Q: The target is a dynein regulatory complex protein 8-like protein from Cydia, possibly just one domain: MAKNEPKIQANNDMEKKIMEEFEVFDHSGKQVVDVREIGTILRSLGCCPTEAEVQEVILATENKEATGNIPLSNFLPYMCKVLMEHR

The starting binder is a nanobody: QVQLQESGGGLVQAGGSLRLSCAASGTIVSDNYMGWYRQAPGKEREFVATILTESLSIYADSVKGRFTISRDNAKNTVYLQMNSLKPEDTAVYYCAVKISPGGDVLYDPDYWGQGTQVTVSS

A model of the two together, with the target as the first chain:
């Protein structure tokens, strides 16, 4: 399948915050971050993840090829669900 | 068993509009990633639109501003409103759903419909 690389724009405050913290680590400008940044991104969103929780996010959101990259198109909807499911 | 059935394709003149429908069974359209894809003759299948969150839908750059994805949860149906159609929009359009965890939301759907032909004449 051809990958068209669409640009994502937020529509609400939760999406804006997730995208803003993600963008700090999007060094290529392609809306992708390194898996090693996920812990820092989660903490900047106000989460206190354990190492196991960080790995859970990585497993859920890393690209299919598992090359150490997390696209925003995977991360944003996942985090919206996680943050809306208040404990 | 997941089934997706597209409808609404046809022949339309450039500048015209069409609305595609995708009736789903065996899955709930509001619980999963629903999207539209297309394949033109001699090209790879490409992403067109996906409902990413409750408030956010995303589009390929080539269709942004002209196409709108939406859903009717009561009918378990997803739509693609296509306005300002161009000859380069000519393709078979597929509805798809991603249910499985992991993998790419946009590029790794699990189930596909049979497709509906859209032909845009100049």

Where does it sit?

A: Its framework and CDR3 hold the target's N-terminal stretch, M1 to P6. CDR2 meets target I8, N11, N12 and E15, and all three CDRs touch the helix around target S73 to P77. Numbering is sequential along each chain, with no antibody scheme. All structures and binding effects here are model predictions, so experiments might show something different.

Q: What does Y to V at position 107 do?

A: In CDR3, Y107 rests against target K3 and hydrogen-bonds to the backbone of N4 and E5. Predicted affinity falls sharply. No reliable pose emerges, probably because valine lacks both the reach and the hydroxyl to hold that stretch.

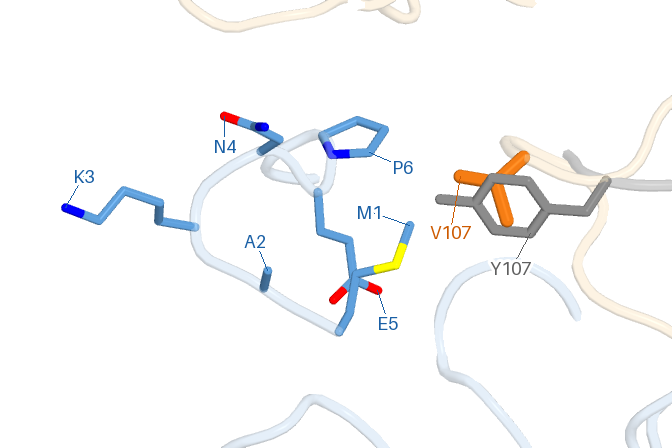
Y to V at position 107, with the old side chain gray, the new orange and target M1 to P6 blue. Dashes in these pictures mark polar contacts in a single prediction; the text follows the consensus of the predictions, so the two can differ.

Q: What about E to D at position 54, S to T at 57 and D to N at 104?

A: Binder E54 and S57 have no steady contacts. D104 forms a salt bridge with target K3 and hydrogen bonds with N74 and the K64 backbone, though it lies near acidic E65. The variant is strongly disfavored by the calculation, and its placement is uncertain. Losing the charge may matter, but no mutation is isolated.

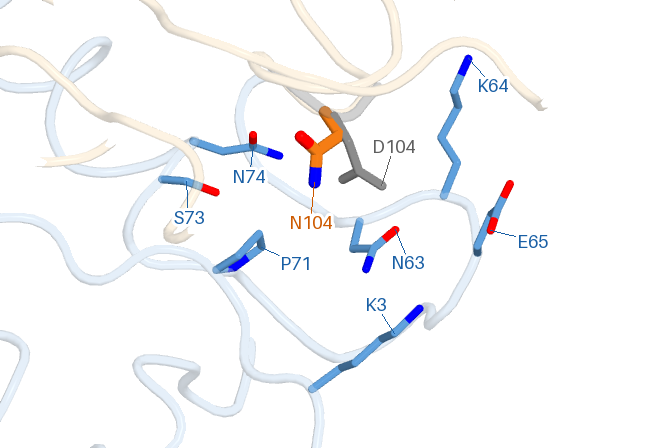
D to N at position 104, near target K3, K64, E65 and N74.

Q: And Y to I at position 59?

A: This CDR2 tyrosine only grazes target P6. The variant is a far poorer predicted binder, with no dependable pose. So slight a contact doesn't explain the loss.

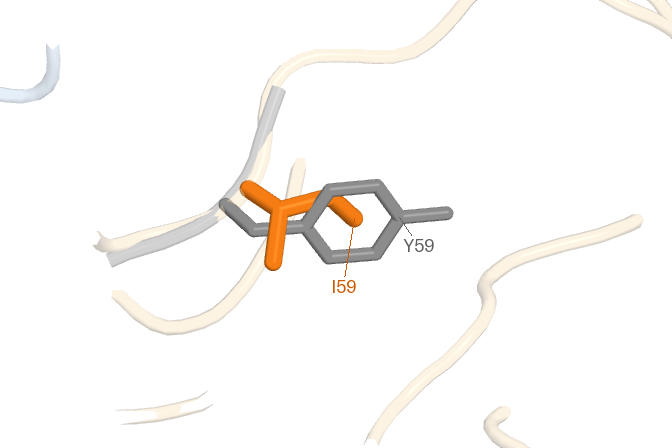
Y to I at position 59, overlaid on the parent's pose, with no target residue close enough to draw.

Q: How about L to I at position 52 with D to G at 108?

A: Binder L52 lies against target S73 and P77, while D108 forms a salt bridge with target K64. The pair is computed to be highly unfavorable, leaving the binding mode unresolved. Glycine removes the charge and may loosen CDR3, though isoleucine could also fit badly.

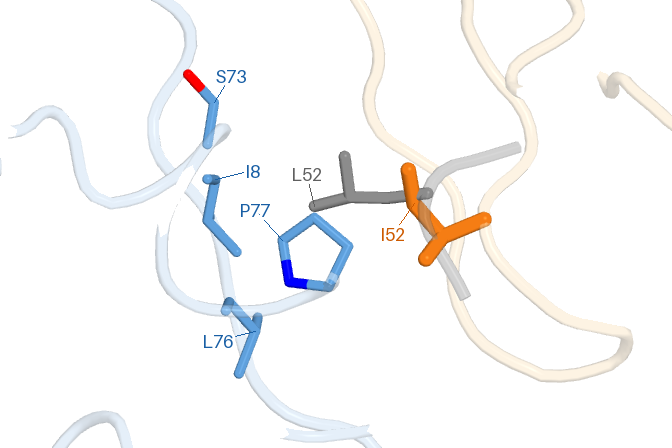
L to I at position 52, overlaid on the parent's pose beside target I8, S73, L76 and P77.

Q: What follows from I to K at position 58 and V to T at 105?

A: Binder I58 touches target I8, and V105 meets target N74 through packing and a backbone hydrogen bond. Predicted affinity falls steeply, and no clear pose remains. Both mutations add polarity at packing sites, so either might be costly to bury.

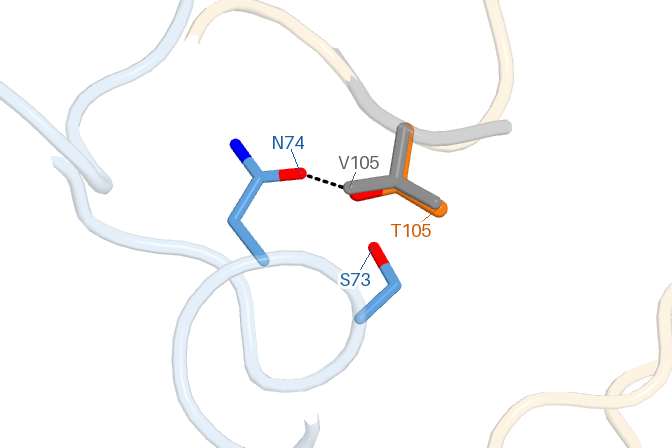
V to T at position 105, beside target S73 and N74.

Q: And L to V at position 52 alone?

A: The parent is still the starting design, with leucine against target S73 and P77. This variant is a better predicted binder and becomes the parent. V52 touches target P77 and K81, and its backbone hydrogen-bonds to K81. Binder Y33 also reaches K81, and L56 reaches target L76, although some contacts go, including binder T53's bond to E15. The smaller side chain may let the loops settle differently against the helix.

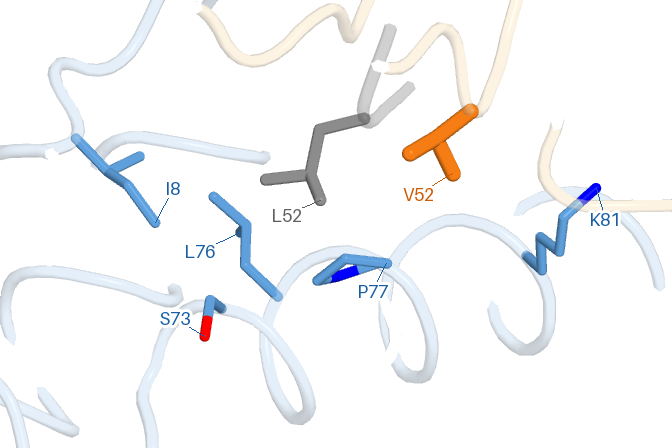
L to V at position 52, among target S73, L76, P77 and K81.

Q: What about Y to H at position 33, S to Q at 57 and Y to N at 107?

A: In CDR1, Y33 leans on target P77 and K81. Binder S57 has no steady partner, and Y107 holds target K3 and N4. The calculation strongly disfavors the set and cannot place it reliably. Shrinking either tyrosine plausibly costs packing.

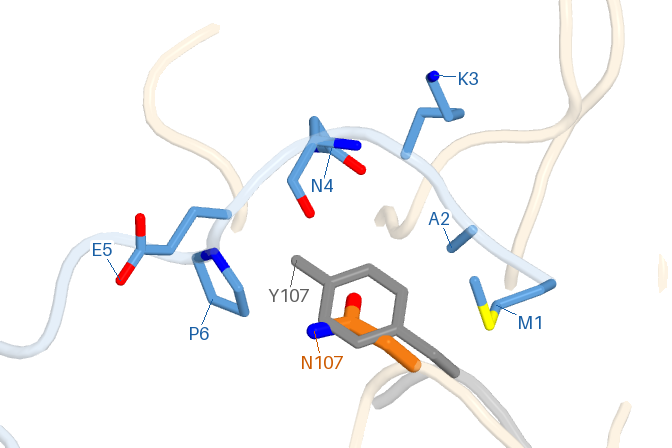
Y to N at position 107, along target M1 to P6.

Q: And S to Q at position 57 with P to L at 101?

A: Neither old residue contacts the target steadily. Predicted affinity rises, and both mutations are kept. Q57 only brushes target N11 and L101 finds no steady partner, so the contacts leave the gain unexplained.

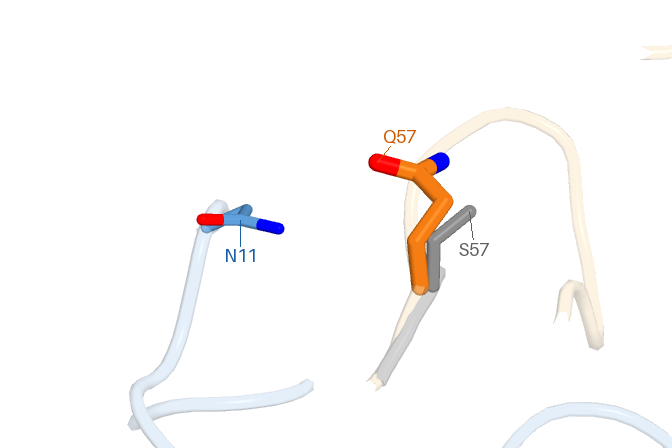
S to Q at position 57, near target N11.

Q: How do S to T at position 30 and Y to V at 33 fare?

A: Binder S30's backbone hydrogen-bonds to target K81, and Y33 covers P77 and K81. The result is a much poorer predicted binder. Both new residues merely skim K81, and binder V52 loses its bond to it. Valine may be too short to replace the ring, though threonine could contribute.

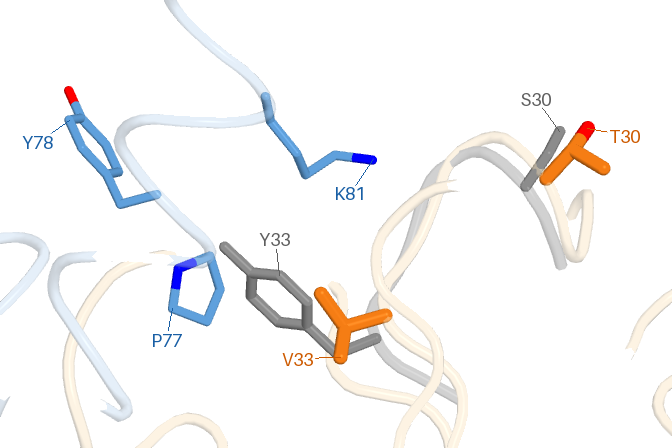
Y to V at position 33 and S to T at 30, with target P77, Y78 and K81.

Q: What of V to Y at position 52, Y to R at 107 and P to M at 109?

A: Binder V52 sits on target P77 and K81, Y107 engages target M1, K3 and N4, and P109 scarcely reaches M1. The combination is computed to be very unfavorable, with no settled pose. Crowding at 52, or arginine's charge near target K3, could be responsible.

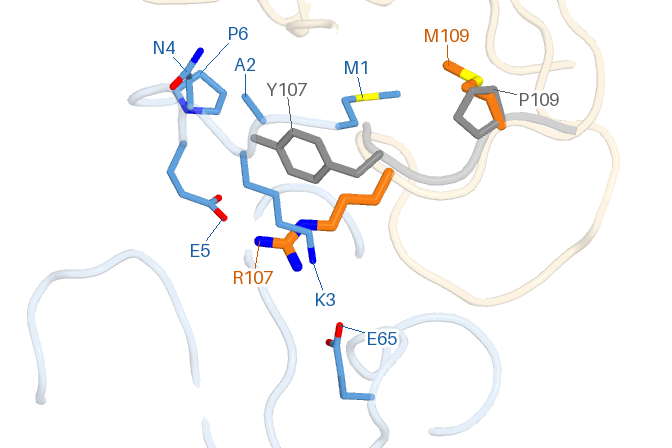
Y to R at position 107 and P to M at 109, overlaid on the parent's pose with target M1 to P6 and E65.

Q: What does Y to F at position 107 do?

A: The tyrosine lies against target M1 and K3 and bonds to the N4 backbone. Predicted affinity falls a long way. F107 still touches K3 but loses M1 and the hydrogen bond, and framework bonds to target K7 also disappear. Since only the hydroxyl is removed, that group appears to be an important anchor.

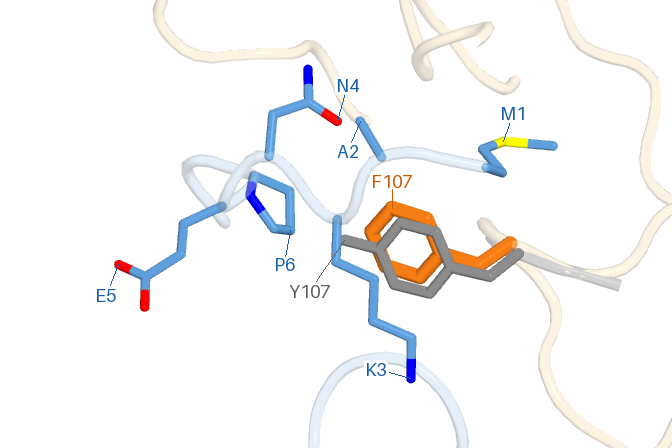
Y to F at position 107, beside target M1 to P6.

Q: And T to Q at position 53 with Y to V at 107?

A: Binder T53 touches target C80, while Y107 holds the target's N-terminal stretch. The variant is heavily disfavored by the calculation and lacks a trustworthy pose. Valine at 107 was damaging alone, so this says little about glutamine.

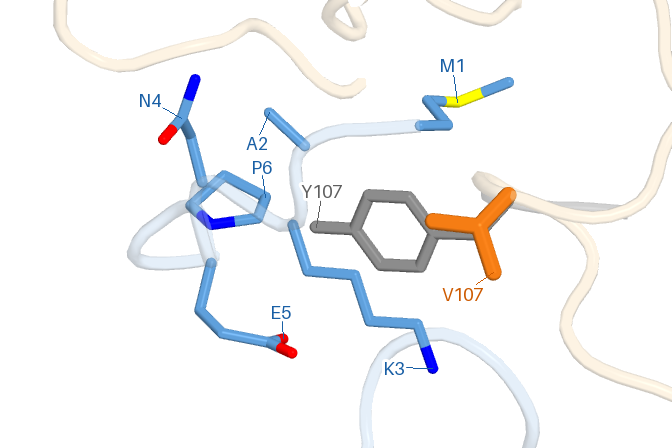
Y to V at position 107, overlaid on the parent's pose along target M1 to P6.

Q: How about V to I at position 52 and S to R at 55?

A: Binder V52 meets target P77 and K81. S55 hydrogen-bonds to target N12 and E15 and, through its backbone, N11. This is a far poorer predicted binder. I52 keeps valine's contacts, whereas R55 rests on N12 and loses the bonds to N12 and E15. That points toward arginine without clearing isoleucine.

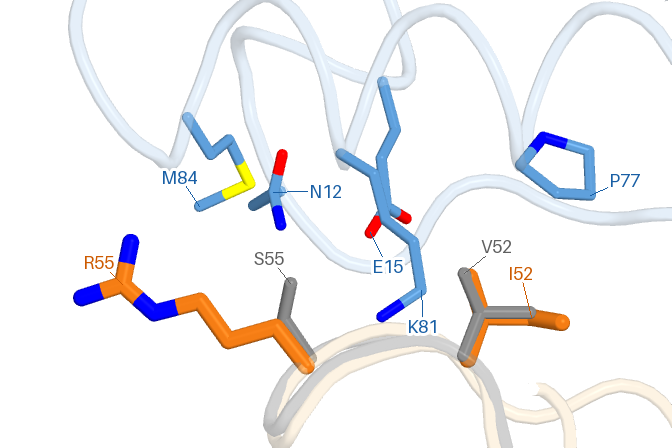
S to R at position 55 and V to I at 52, with target N12, E15, P77 and K81.

Q: What happens with Y to I at position 59, I to T at 99 and G to T at 102?

A: Binder Y59 grazes target P6, I99 has no steady contact, and G102 brushes target L59 and A60. The set is computed to be favorable and is carried forward. I59 pairs backbones with target K7 and touches Q9, while T102 nestles against target A60 and Y78. Binder T53 regains its bond to E15, though D104 loses its salt bridge to K3. Isoleucine at 59 fared badly alone in the starting design, so either its effect depends on context or the other mutations outweigh it.

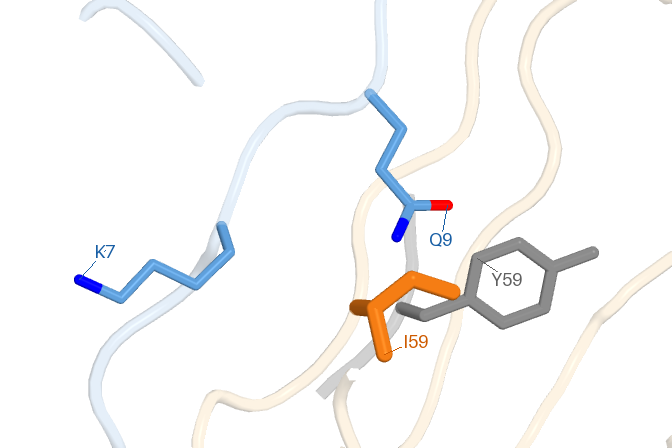
Y to I at position 59, beside target K7 and Q9.

Q: And S to R at position 55 by itself?

A: Binder S55 now fits against target N11 and N12, with hydrogen bonds to N11 and E15. Predicted affinity falls. R55 retains only a bond from its backbone to N11. Binder T53 also loses target E15, and Q57 loses its pairing with target Q9. Despite the acidic partner nearby, arginine seems too bulky for this polar network.

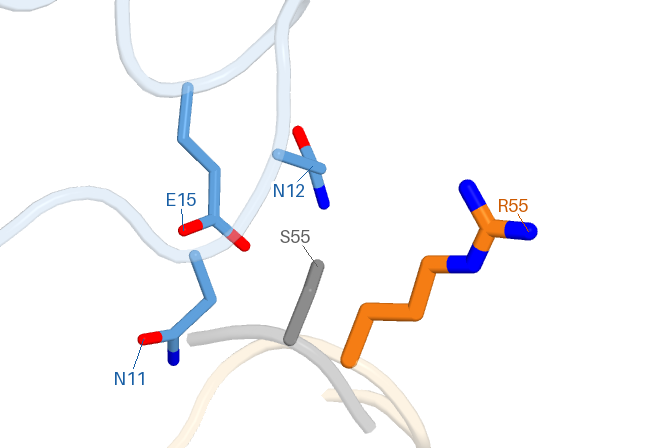
S to R at position 55, near target N11, N12 and E15.

Q: What about Q to S at position 57?

A: Binder Q57 pairs backbones with target Q9. Predicted affinity is essentially unchanged, and the parent stays. Serine keeps the pairing and adds a hydrogen bond to Q9, while binder S55 loses one to target N11. This hints that the earlier gain owed more to L101 than to Q57, although the background has since changed.

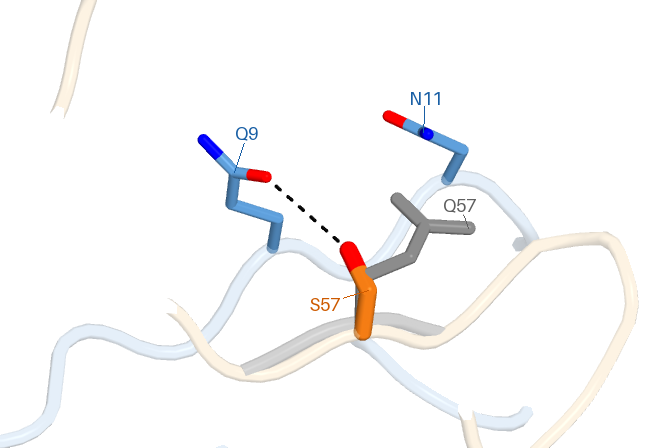
Q to S at position 57, beside target Q9 and N11.

Q: Which design is best overall?

A: It carries L to V at position 52, S to Q at 57, Y to I at 59, I to T at 99, P to L at 101 and G to T at 102. It is a far better predicted binder than the start, with a confidently modelled interface.

Its sequence is: QVQLQESGGGLVQAGGSLRLSCAASGTIVSDNYMGWYRQAPGKEREFVATIVTESLQIIADSVKGRFTISRDNAKNTVYLQMNSLKPEDTAVYYCAVKTSLTGDVLYDPDYWGQGTQVTVSS

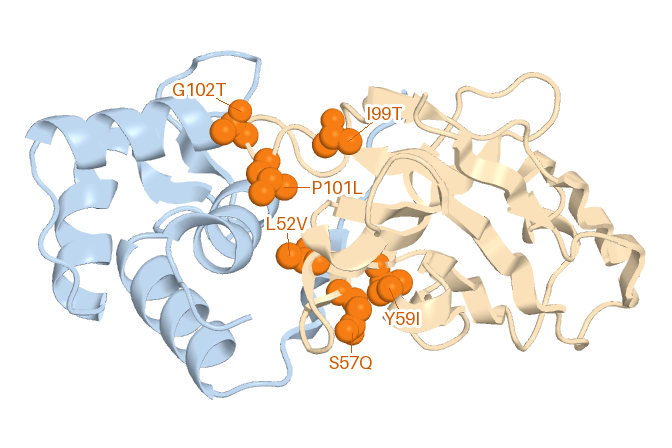
The whole final complex, with the target pale blue, the binder pale orange and side chains that differ from the start as orange spheres.

Q: What does this target want from a binder?

A: Most clearly, the predictions favor tyrosine at 107, with its ring on target K3 and its hydroxyl at the N4 backbone. Framework Y37, E44, R45, F47 and W112 help hold that same stretch.

Against target P77 and K81, they favor a compact valine at 52 and, less certainly, tyrosine at 33. Along the target's strand, binder 57 and 59 pair through their backbones, with hydrophobic L56 and I58 packing alongside. Position 57 accepts serine or glutamine, while 55 does better with a small hydrogen-bonding side chain facing target E15.

In CDR3, the favored design puts L101 on target V82, T102 on A60 and Y78, and D104 and V105 at N74, though none of these is tested alone.

The predictions argue against replacing Y107, even with phenylalanine, and against arginine at 55. With less certainty, because the mutations came in groups, they also discourage bulk at 52, a smaller residue at 33, added polarity at 58 or 105, and removing the acids at 104 or 108.